# Working through a minibinder interface on a Limosilactobacillus ASCH domain protein

The surface covered by the binder lay on an ASCH domain-containing protein from Limosilactobacillus. It combined a short helix near the target's N-terminus, a loop containing a cysteine and a tyrosine, and one face of the C-terminal helix. The 94-residue minibinder laid its second and third helices across this area and ended in a long acidic tail.

Target sequence: MKALSLYPQNAAAVAWDEKLVEYRSWQTKYRGPVLICANARKTCGYLSGYGLCVMNLEGIYHFPDKTLGWRFSPFQTGKSYHIEPVPVKGRQRLFGVPDHLIQPVQWKRDGQTNDQEKHEWWANVYLPLIENR

Starting binder sequence: SRLEDLIAELKKVIAEFENADDAEAEEVIEKLFKMMRKVARALKEAPESSESPELKFEIYALFRKAMRLVHDYFNRKRGGGGSSDDDDDDDDDN

Predicted complex (target, then binder):
């Protein structure tokens, strides 16, 4: 699967707050699923070095100032766009991560498909992983 | 209850962060993530509280507020909005 590294706070915003636009100075012809990864930058409180969720790259908007807006939508990996966080060594631009490493979240409770699902992923998957680190 | 006590502490730490200067900010951020973990664990362990929509709504709103404050802090320190345009932001050295 294609993957993209973001600053940890921005990767968390994609996974938690469903951030839909990423700004880059470069473009790609690729469209389809992209694993969203927090890069290795140490950012107090955030996970770094993990793939968190899968988004679909829908298109790239060209702003008048030549800024490029990468437009994402959630990609359904299971009940949601979240995955079991997977350690990823990020690279510049789009890079490959083997598909078998990307596993849907294993929900032990009936997850909601709305804000409750995002909060439960955050509370039960993301936050405990920081504690164990 | 224990959950309500932890929620009150989380509110205090959020307020502490809102009043912190840059010298204090990251220490308070560590407290904030610690408190969110405690509240999340308490919510998971307290089934009766998980059946109170008002209480869950309050907790989730506090988490959202806290995370947006922290997100804006780190993006302000970089001198930019919520996303990096930088291809070299990605040294994956741990």
């Amino acid at each position: 699967m294609k993957a993209l590294s973001l600053y940890p706070q921005n990767a968390a915003a994609v996974a938690w707050d469903e951030k839909l636009v990423e700004y880059r100075s470069w473009q790609t012809k690729y469209r389809g699923p992209v694993l969203i990864c927090a890069n290795a930058r140490k950012t107090c409180g955030y996970l770094s070095g993990y793939g968190l969720c899968v988004m679909n790259l829908e298109g790239i908007y060209h702003f008048p100032d030549k800024t490029l807006g990468w437009r994402f939508s959630p990609f359904q990996t299971g009940k949601s766009y979240h995955i079991e966080p997977v350690p990823v060594k990020g690279r510049q631009r789009l890079f490959g991560v083997p598909d078998h490493l990307i596993q849907p979240v294993q929900w032990k409770r009936d997850g909601q498909t709305n804000d409750q699902e995002k909060h439960e992923w955050w509370a039960n998957v993301y936050l405990p992983l920081i504690e164990n680190r | 209850s224990r959950l309500e006590d932890l929620i009150a502490e989380l509110k205090k730490v959020i307020a502490e962060f809102e009043n912190a200067d840059d010298a204090e900010a990251e220490e308070v951020i560590e407290k904030l993530f610690k408190m969110m973990r405690k509240v999340a664990r308490a919510l998971k362990e307290a089934p009766e509280s998980s059946e109170s929509p008002e209480l869950k709504f309050e907790i989730y709103a506090l988490f959202r507020k806290a995370m947006r404050l922290v997100h804006d802090y780190f993006n302000r320190k970089r001198g930019g909005g919520g996303s990096s345009d930088d291809d070299d932001d990605d040294d994956d050295d741990n």

All structures and binding effects described here were computed, not measured. Each design was made from the best design so far and compared with it.

## The cysteine loop and the polar patch beside it

The first design carried Ile29Thr and Arg41Tyr, and was predicted to bind much more weakly. In the binder's second helix, Ile29 had rested against target Cys44, while Arg41 had formed a salt bridge with target Glu131. Threonine offers less nonpolar surface and tyrosine has no positive charge, so either could have mattered. The variant had no reliable pose to inspect, and both substitutions were dropped.

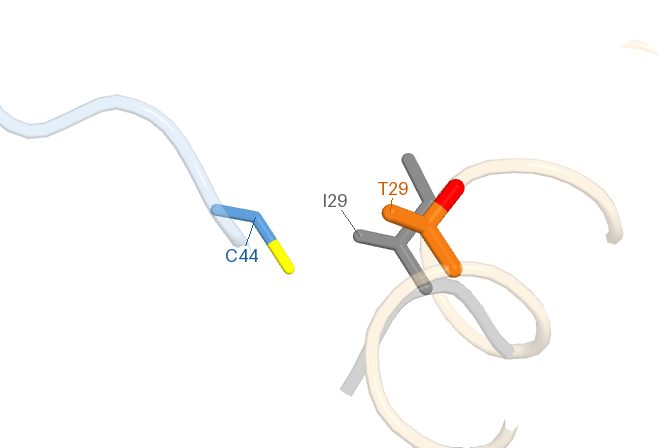
Binder Ile29Thr beside target Cys44, with the old side chain in gray, the new one in orange and target residues in blue. Only one of the repeated predictions is pictured each time, with dashes for its possible hydrogen bonds; the discussion ignores those that don't recur across predictions.

His71Phe with Ser84Asp also produced a large predicted loss. Binder His71, in the third helix, had touched target Gln9 and hydrogen-bonded to Asn10 and the backbone of Tyr46. Binder Ser84, in the tail, had only grazed the target. No convincing complex emerged, but phenylalanine lacks histidine's hydrogen-bonding nitrogens, which made it the likelier culprit.

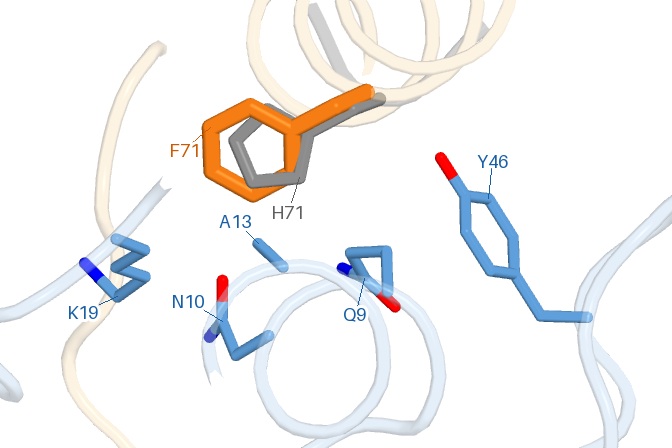
Binder His71Phe among target Gln9, Asn10, Ala13, Lys19 and Tyr46.

Predicted affinity was lower for the combination of Lys44Ile, Lys56Arg, Arg78His and Asp89Glu. Some new contacts looked attractive: binder Ile44 packed against target Asn124, and binder Glu89 formed a salt bridge with target Arg41. However, binder Arg56 sat near the similarly charged target Arg109. Binder His78 removed a repulsion with target Arg41 but also lost the packing against it. These effects could not be separated, and the set was discarded.

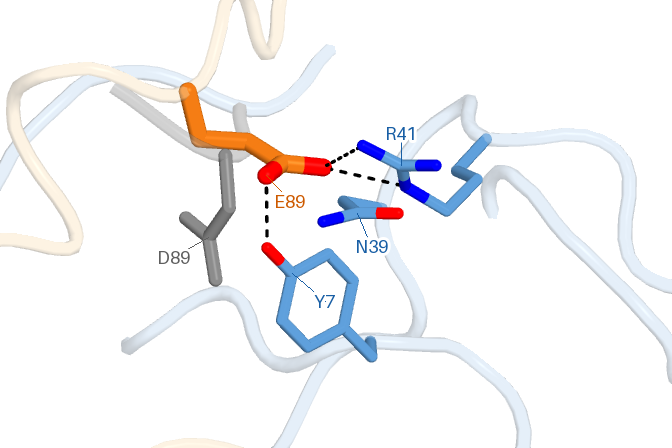
Binder Asp89Glu near target Tyr7, Asn39 and Arg41.

## The third helix along the target

Arg64Ile together with Phe74Leu came out far behind in the prediction. Binder Arg64 had lain against target Trp16 and paired with Asp115, while binder Phe74 had nestled among target Gln9, Thr43, Cys44 and Tyr46. Isoleucine cannot make a salt bridge, and leucine has a shorter reach than phenylalanine. With no dependable pose for the variant, both explanations remained guesses.

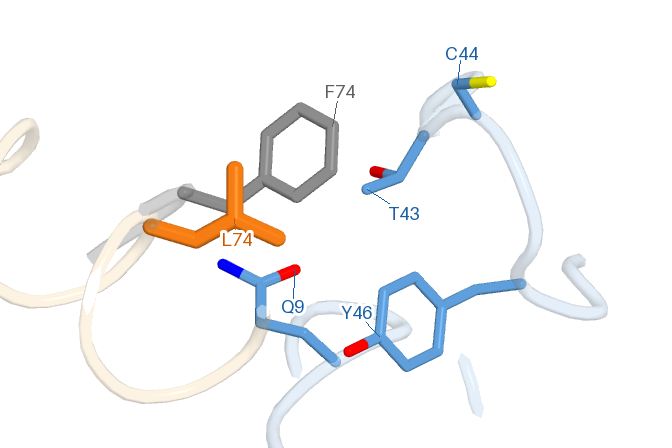
Binder Phe74Leu with target Gln9, Thr43, Cys44 and Tyr46.

The pair Lys44Ser and Tyr60Pro was predicted to be very harmful. Binder Lys44 had only brushed target Asn124, whereas binder Tyr60 had packed against target His119. Proline lacks the backbone NH that a helix needs, so it plausibly distorted the third helix as well as removing the ring. The variant could not be placed on the target with confidence.

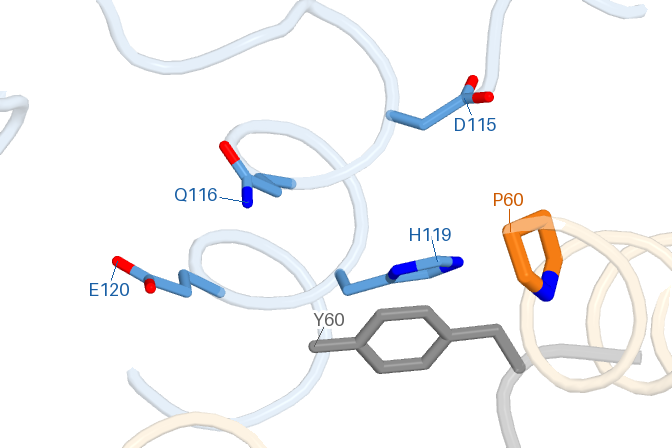
Binder Tyr60Pro near target Asp115, Gln116, His119 and Glu120.

A design combining Phe33Ala, Arg37Lys, His71Arg and Ser83Asp was predicted to bind more tightly. The binder shifted on the target. Its Arg71 preserved the histidine's hydrogen bonds to target Asn10 and Tyr46 and also reached Ala13, although it approached the positive Lys19. Binder Lys37 stayed on target Leu127 and traded Glu131 for Ile130. Elsewhere, binder Met67 gained a backbone hydrogen bond with target Tyr46, and binder Arg68 paired with target Glu18.

There were apparent costs too. Binder Ala33 gave up phenylalanine's contacts with target Gly45, Tyr46, Leu127 and Ile130, and binder Asp83 lay near the negative target Glu22. The new seating may have outweighed these, but no single substitution could take the credit. All four were carried forward.

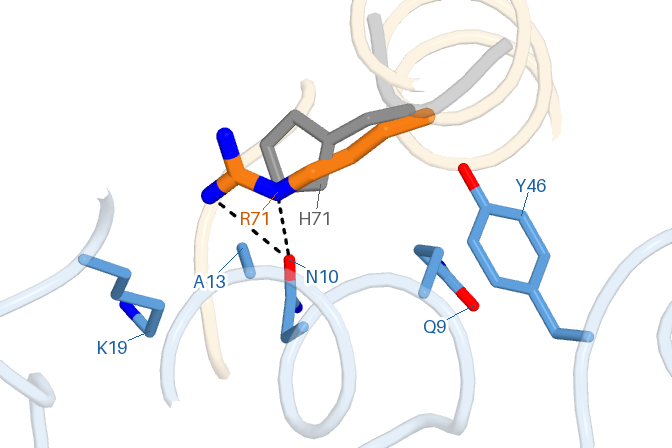
Binder His71Arg with target Gln9, Asn10, Ala13, Lys19 and Tyr46.

## Facing the target's C-terminal helix

Ala40Leu, Tyr60Trp, Asp83Glu and Asp89Lys together gave a predicted loss. Binder Leu40 reached target Trp122 and Leu127, where alanine had touched Ala123. Binder Trp60 added target Trp16 and Trp122 to its neighbors and hydrogen-bonded to His119. In the tail, Glu83 merely skimmed the target and Lys89 made no lasting contact. The pose moved, and binder Phe74 came off target Tyr46, so the extra bulk may have improved local packing at the expense of the overall fit.

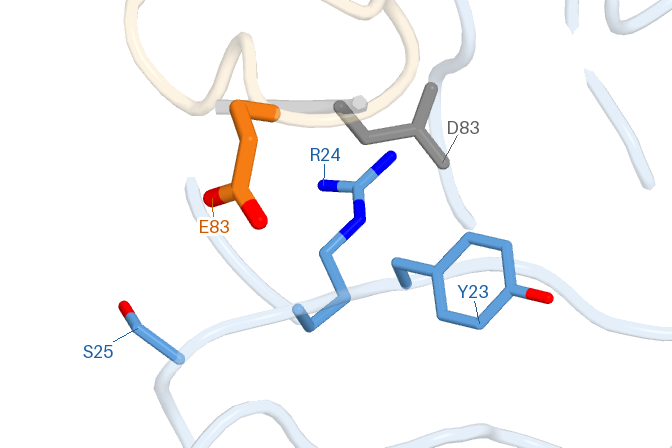
Binder Asp83Glu near target Tyr23, Arg24 and Ser25, with the old binder laid onto the new pose.

With Glu26Asp and Arg41Tyr, predicted affinity was far lower. Binder Glu26 had only just reached target Cys44, and the shorter aspartate made no stable contact. Binder Arg41 no longer had a regular partner, and its replacement only grazed target Leu127 and Pro128. The larger changes were indirect: the binder shifted, pulling its Ile29, Lys37 and Phe74 off target Cys44, Leu127 and Tyr46, respectively. Arg41Tyr had now appeared in two large predicted losses, though never alone.

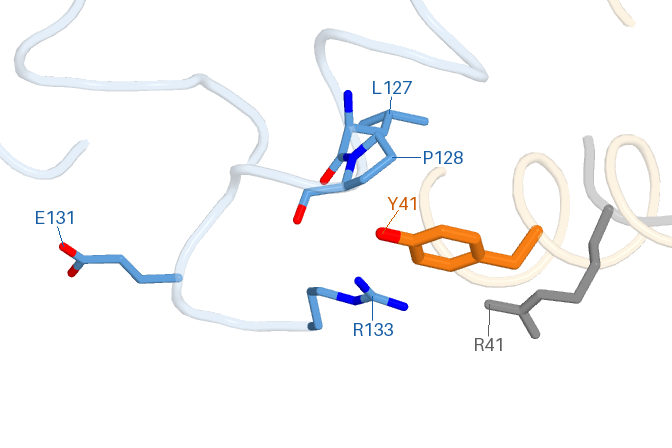
Binder Arg41Tyr near target Leu127, Pro128, Glu131 and Arg133.

Lys37His plus Met67Ser was likewise predicted to bind much more weakly. Binder Lys37 had stretched across target Leu127 and Ile130, and binder Met67 had packed against target Tyr46 and Trp122. Both replacements removed long, flexible chains from hydrophobic surfaces, a plausible cause, although the variant yielded no trustworthy pose.

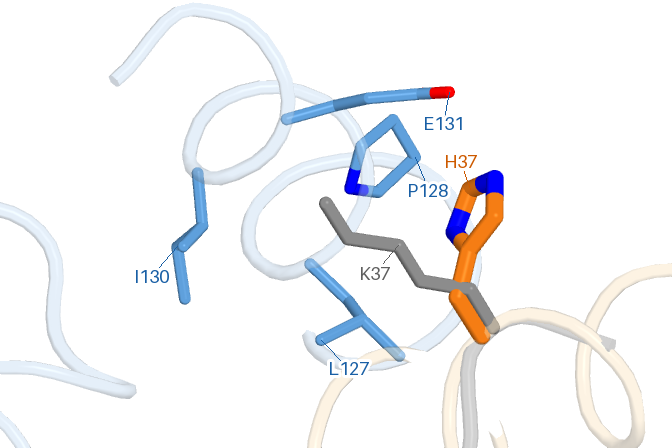
Binder Lys37His near target Leu127, Pro128, Ile130 and Glu131, with the variant laid onto the earlier design's pose.

Arg64Lys and Asn94Asp were predicted to be harmless, leaving affinity about the same. In a shifted pose, binder Lys64 still lay on target Trp16. It lost arginine's salt bridge to target Glu18, but also escaped the nearby positive charge of target Lys118, and those effects may have canceled. The binder's terminal residue stayed unengaged. Neither substitution was kept.

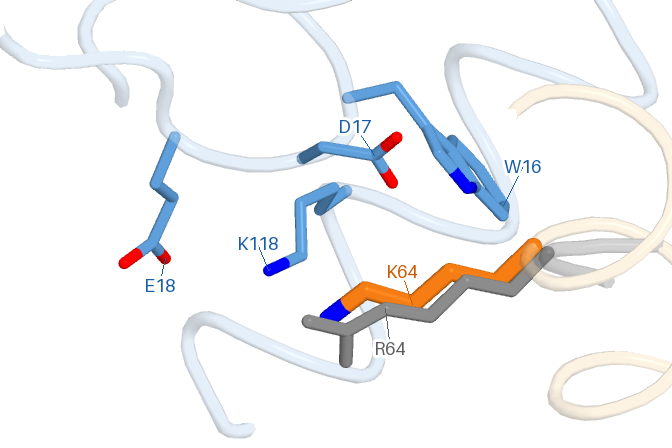
Binder Arg64Lys with target Trp16, Asp17, Glu18 and Lys118.

## Around target Cys44

Glu30Arg with Asp91Pro came out ahead in the prediction and became the best design so far. Binder Arg30 packed against target Cys44 just as glutamate had, and tail position 91 had no persistent contact before or after. The contacts therefore did not explain the gain, though both substitutions made an acidic binder less negative.

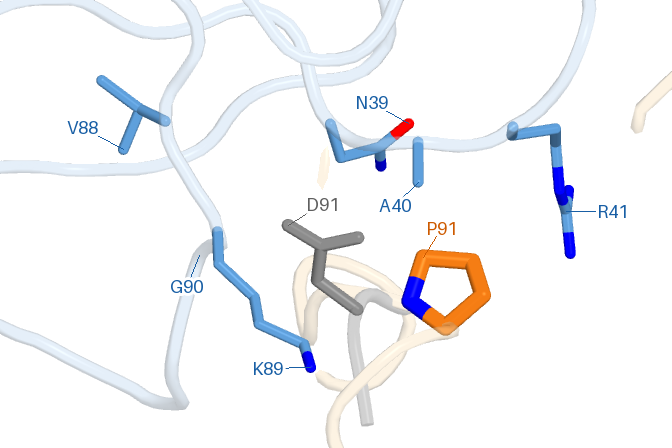
Binder Asp91Pro with target Asn39, Ala40, Arg41, Val88, Lys89 and Gly90.

The next pair, Ala33Ile and Phe74Gln, brought a further predicted gain. Binder Ala33 had scarcely reached the target, but isoleucine packed against target Gly45, Leu127, Ile130 and Asn132, refilling much of the site once occupied by phenylalanine. Binder Gln74 retained contact with target Gln9, Thr43 and Tyr46 and added a hydrogen bond to the backbone of Cys44. Binder Arg30 also picked up a backbone hydrogen bond with target Asn132.

A branched hydrocarbon suits a nonpolar patch, and an amide can satisfy an exposed loop backbone, so both substitutions may have contributed. They were retained together.

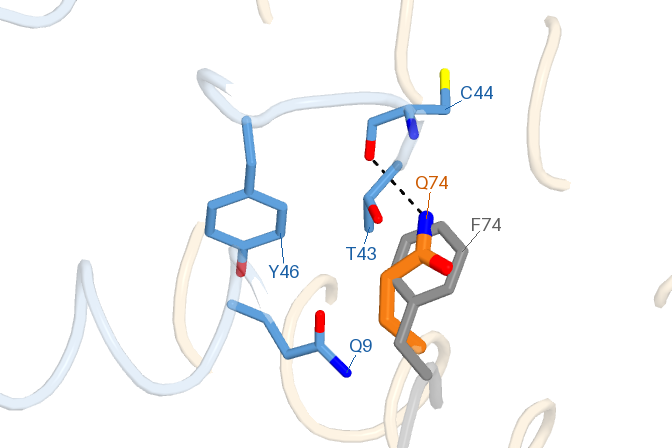
Binder Phe74Gln with target Gln9, Thr43, Cys44 and Tyr46.

## The third helix and the acidic tail

The set Glu26Gln, Lys44Ser, Val70Ile and Asn75Phe was predicted to be harmful. Binder Gln26 and Ile70 kept their predecessors' contacts with target Cys44 and Tyr46, respectively, and binder Ser44 lost only a marginal touch. Binder Phe75, however, forfeited asparagine's hydrogen bonds to target Gln9 and Asn10 without finding new partners. The adjacent binder Gln74 also came away from target Gln9 and Tyr46. Disruption of this polar cluster seemed the likeliest cause.

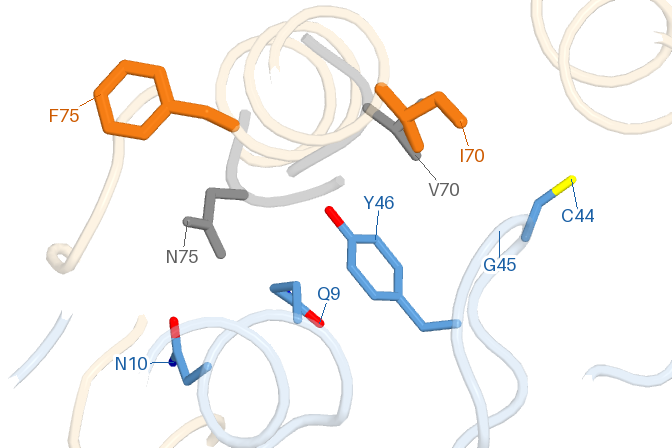
Binder Val70Ile and Asn75Phe with target Gln9, Asn10, Cys44, Gly45 and Tyr46.

Lys37Met, Arg71Thr, Asp86Phe and Asp87Glu fell far behind in the prediction. Binder Thr71 still hydrogen-bonded to target Tyr46 but no longer reached Asn10 or Ala13. Binder Met37 stayed on target Leu127 but lost lysine's hydrogen bond to the Ile130 backbone, and binder Arg30 and Ile33 both left target Asn132. In the tail, Phe86 found target Gln92 and Glu87 found target Arg24. Those additions apparently could not make up for what the helices had lost.

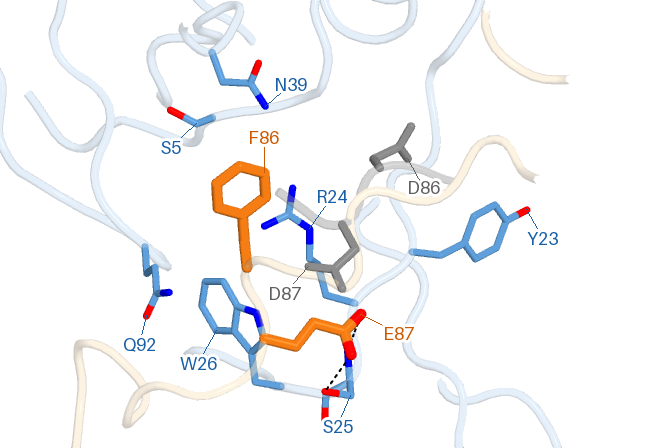
Binder Asp86Phe and Asp87Glu near target Tyr23, Arg24, Ser25 and Gln92, with the old binder laid onto the new pose.

For Tyr60Ser with Met67Asn, predicted affinity was lower. Binder Ser60 still touched target His119. Binder Asn67 hydrogen-bonded to target Tyr46 and stayed against Trp122, but lacked methionine's packing on Trp16 and Tyr46. Binder Arg64 and Arg68 also lost contacts with target Glu18. Together with the earlier design containing Met67Ser, this suggested that small polar side chains were a poor match for the aromatic cluster, although position 67 was never changed alone.

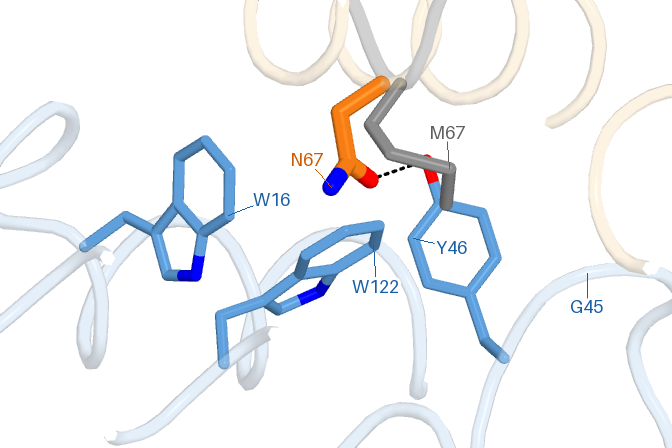
Binder Met67Asn with target Trp16, Gly45, Tyr46 and Trp122.

Lys34Ala and Asp89Ala left predicted binding essentially unchanged. Binder position 34 grazed target Asn132 with either side chain. In the tail, Ala89 exchanged aspartate's contacts with target Gln92 for packing on Tyr7. Both positions appeared tolerant, and the substitutions were not adopted.

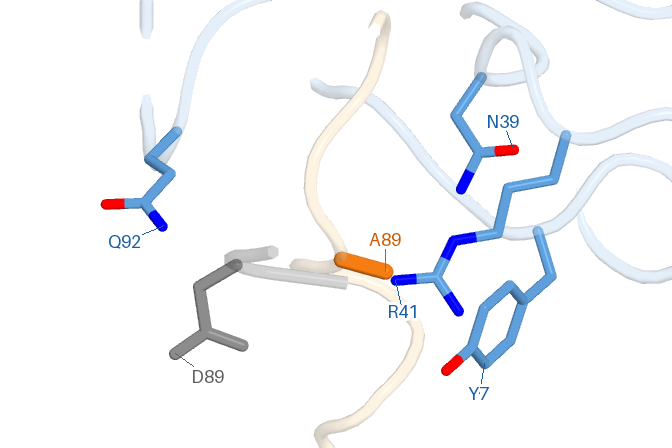
Binder Asp89Ala near target Tyr7, Asn39, Arg41 and Gln92.

## The interface as a whole

The best design overall was the one that added Ala33Ile and Phe74Gln. Relative to the start it carried Glu30Arg, Phe33Ile, Arg37Lys, His71Arg, Phe74Gln, Ser83Asp and Asp91Pro. It was predicted to bind much more tightly than the starting binder, with a confidently modelled interface.

Final binder sequence: SRLEDLIAELKKVIAEFENADDAEAEEVIRKLIKMMKKVARALKEAPESSESPELKFEIYALFRKAMRLVRDYQNRKRGGGGDSDDDDDDPDDN

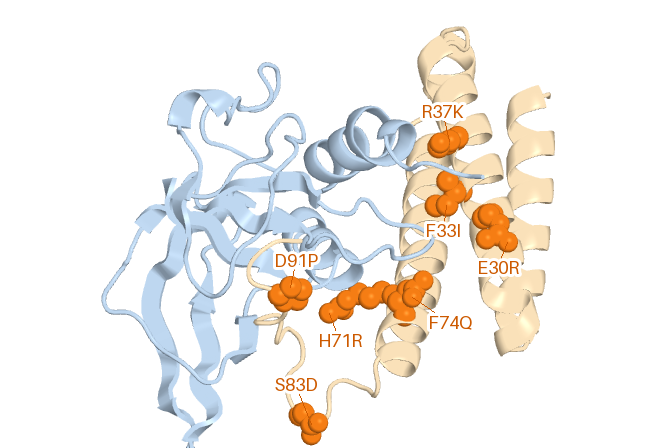
The whole final complex, with the target in pale blue, the binder in pale orange and side chains that differ from the start as orange spheres.

Since substitutions always came in groups, the preferences at individual positions were inferences. The predictions favored nonpolar packing at the center: binder Ile29 on target Cys44, Ile33 on target Leu127 and Ile130, and Met67 among target Trp16, Tyr46 and Trp122, supported by binder Tyr60, Phe63 and Val70. Toward the target's C-terminus they favored long basic side chains, binder Arg30 and Lys37, that could both pack and hydrogen-bond.

At target Gln9, Asn10 and the cysteine loop, the predictions favored polar side chains with enough reach to form hydrogen bonds, namely binder Arg71, Gln74 and Asn75. Binder Arg64 and Arg68 complemented target Glu18, with lysine tolerated at 64. New tail contacts alone were a poor guide to predicted affinity. The features to avoid, going by the predicted losses, were proline within the third helix, phenylalanine at binder positions 71 or 75, a short side chain at 71, small polar residues at 67, tyrosine at 41, and added bulk that unseated the helices.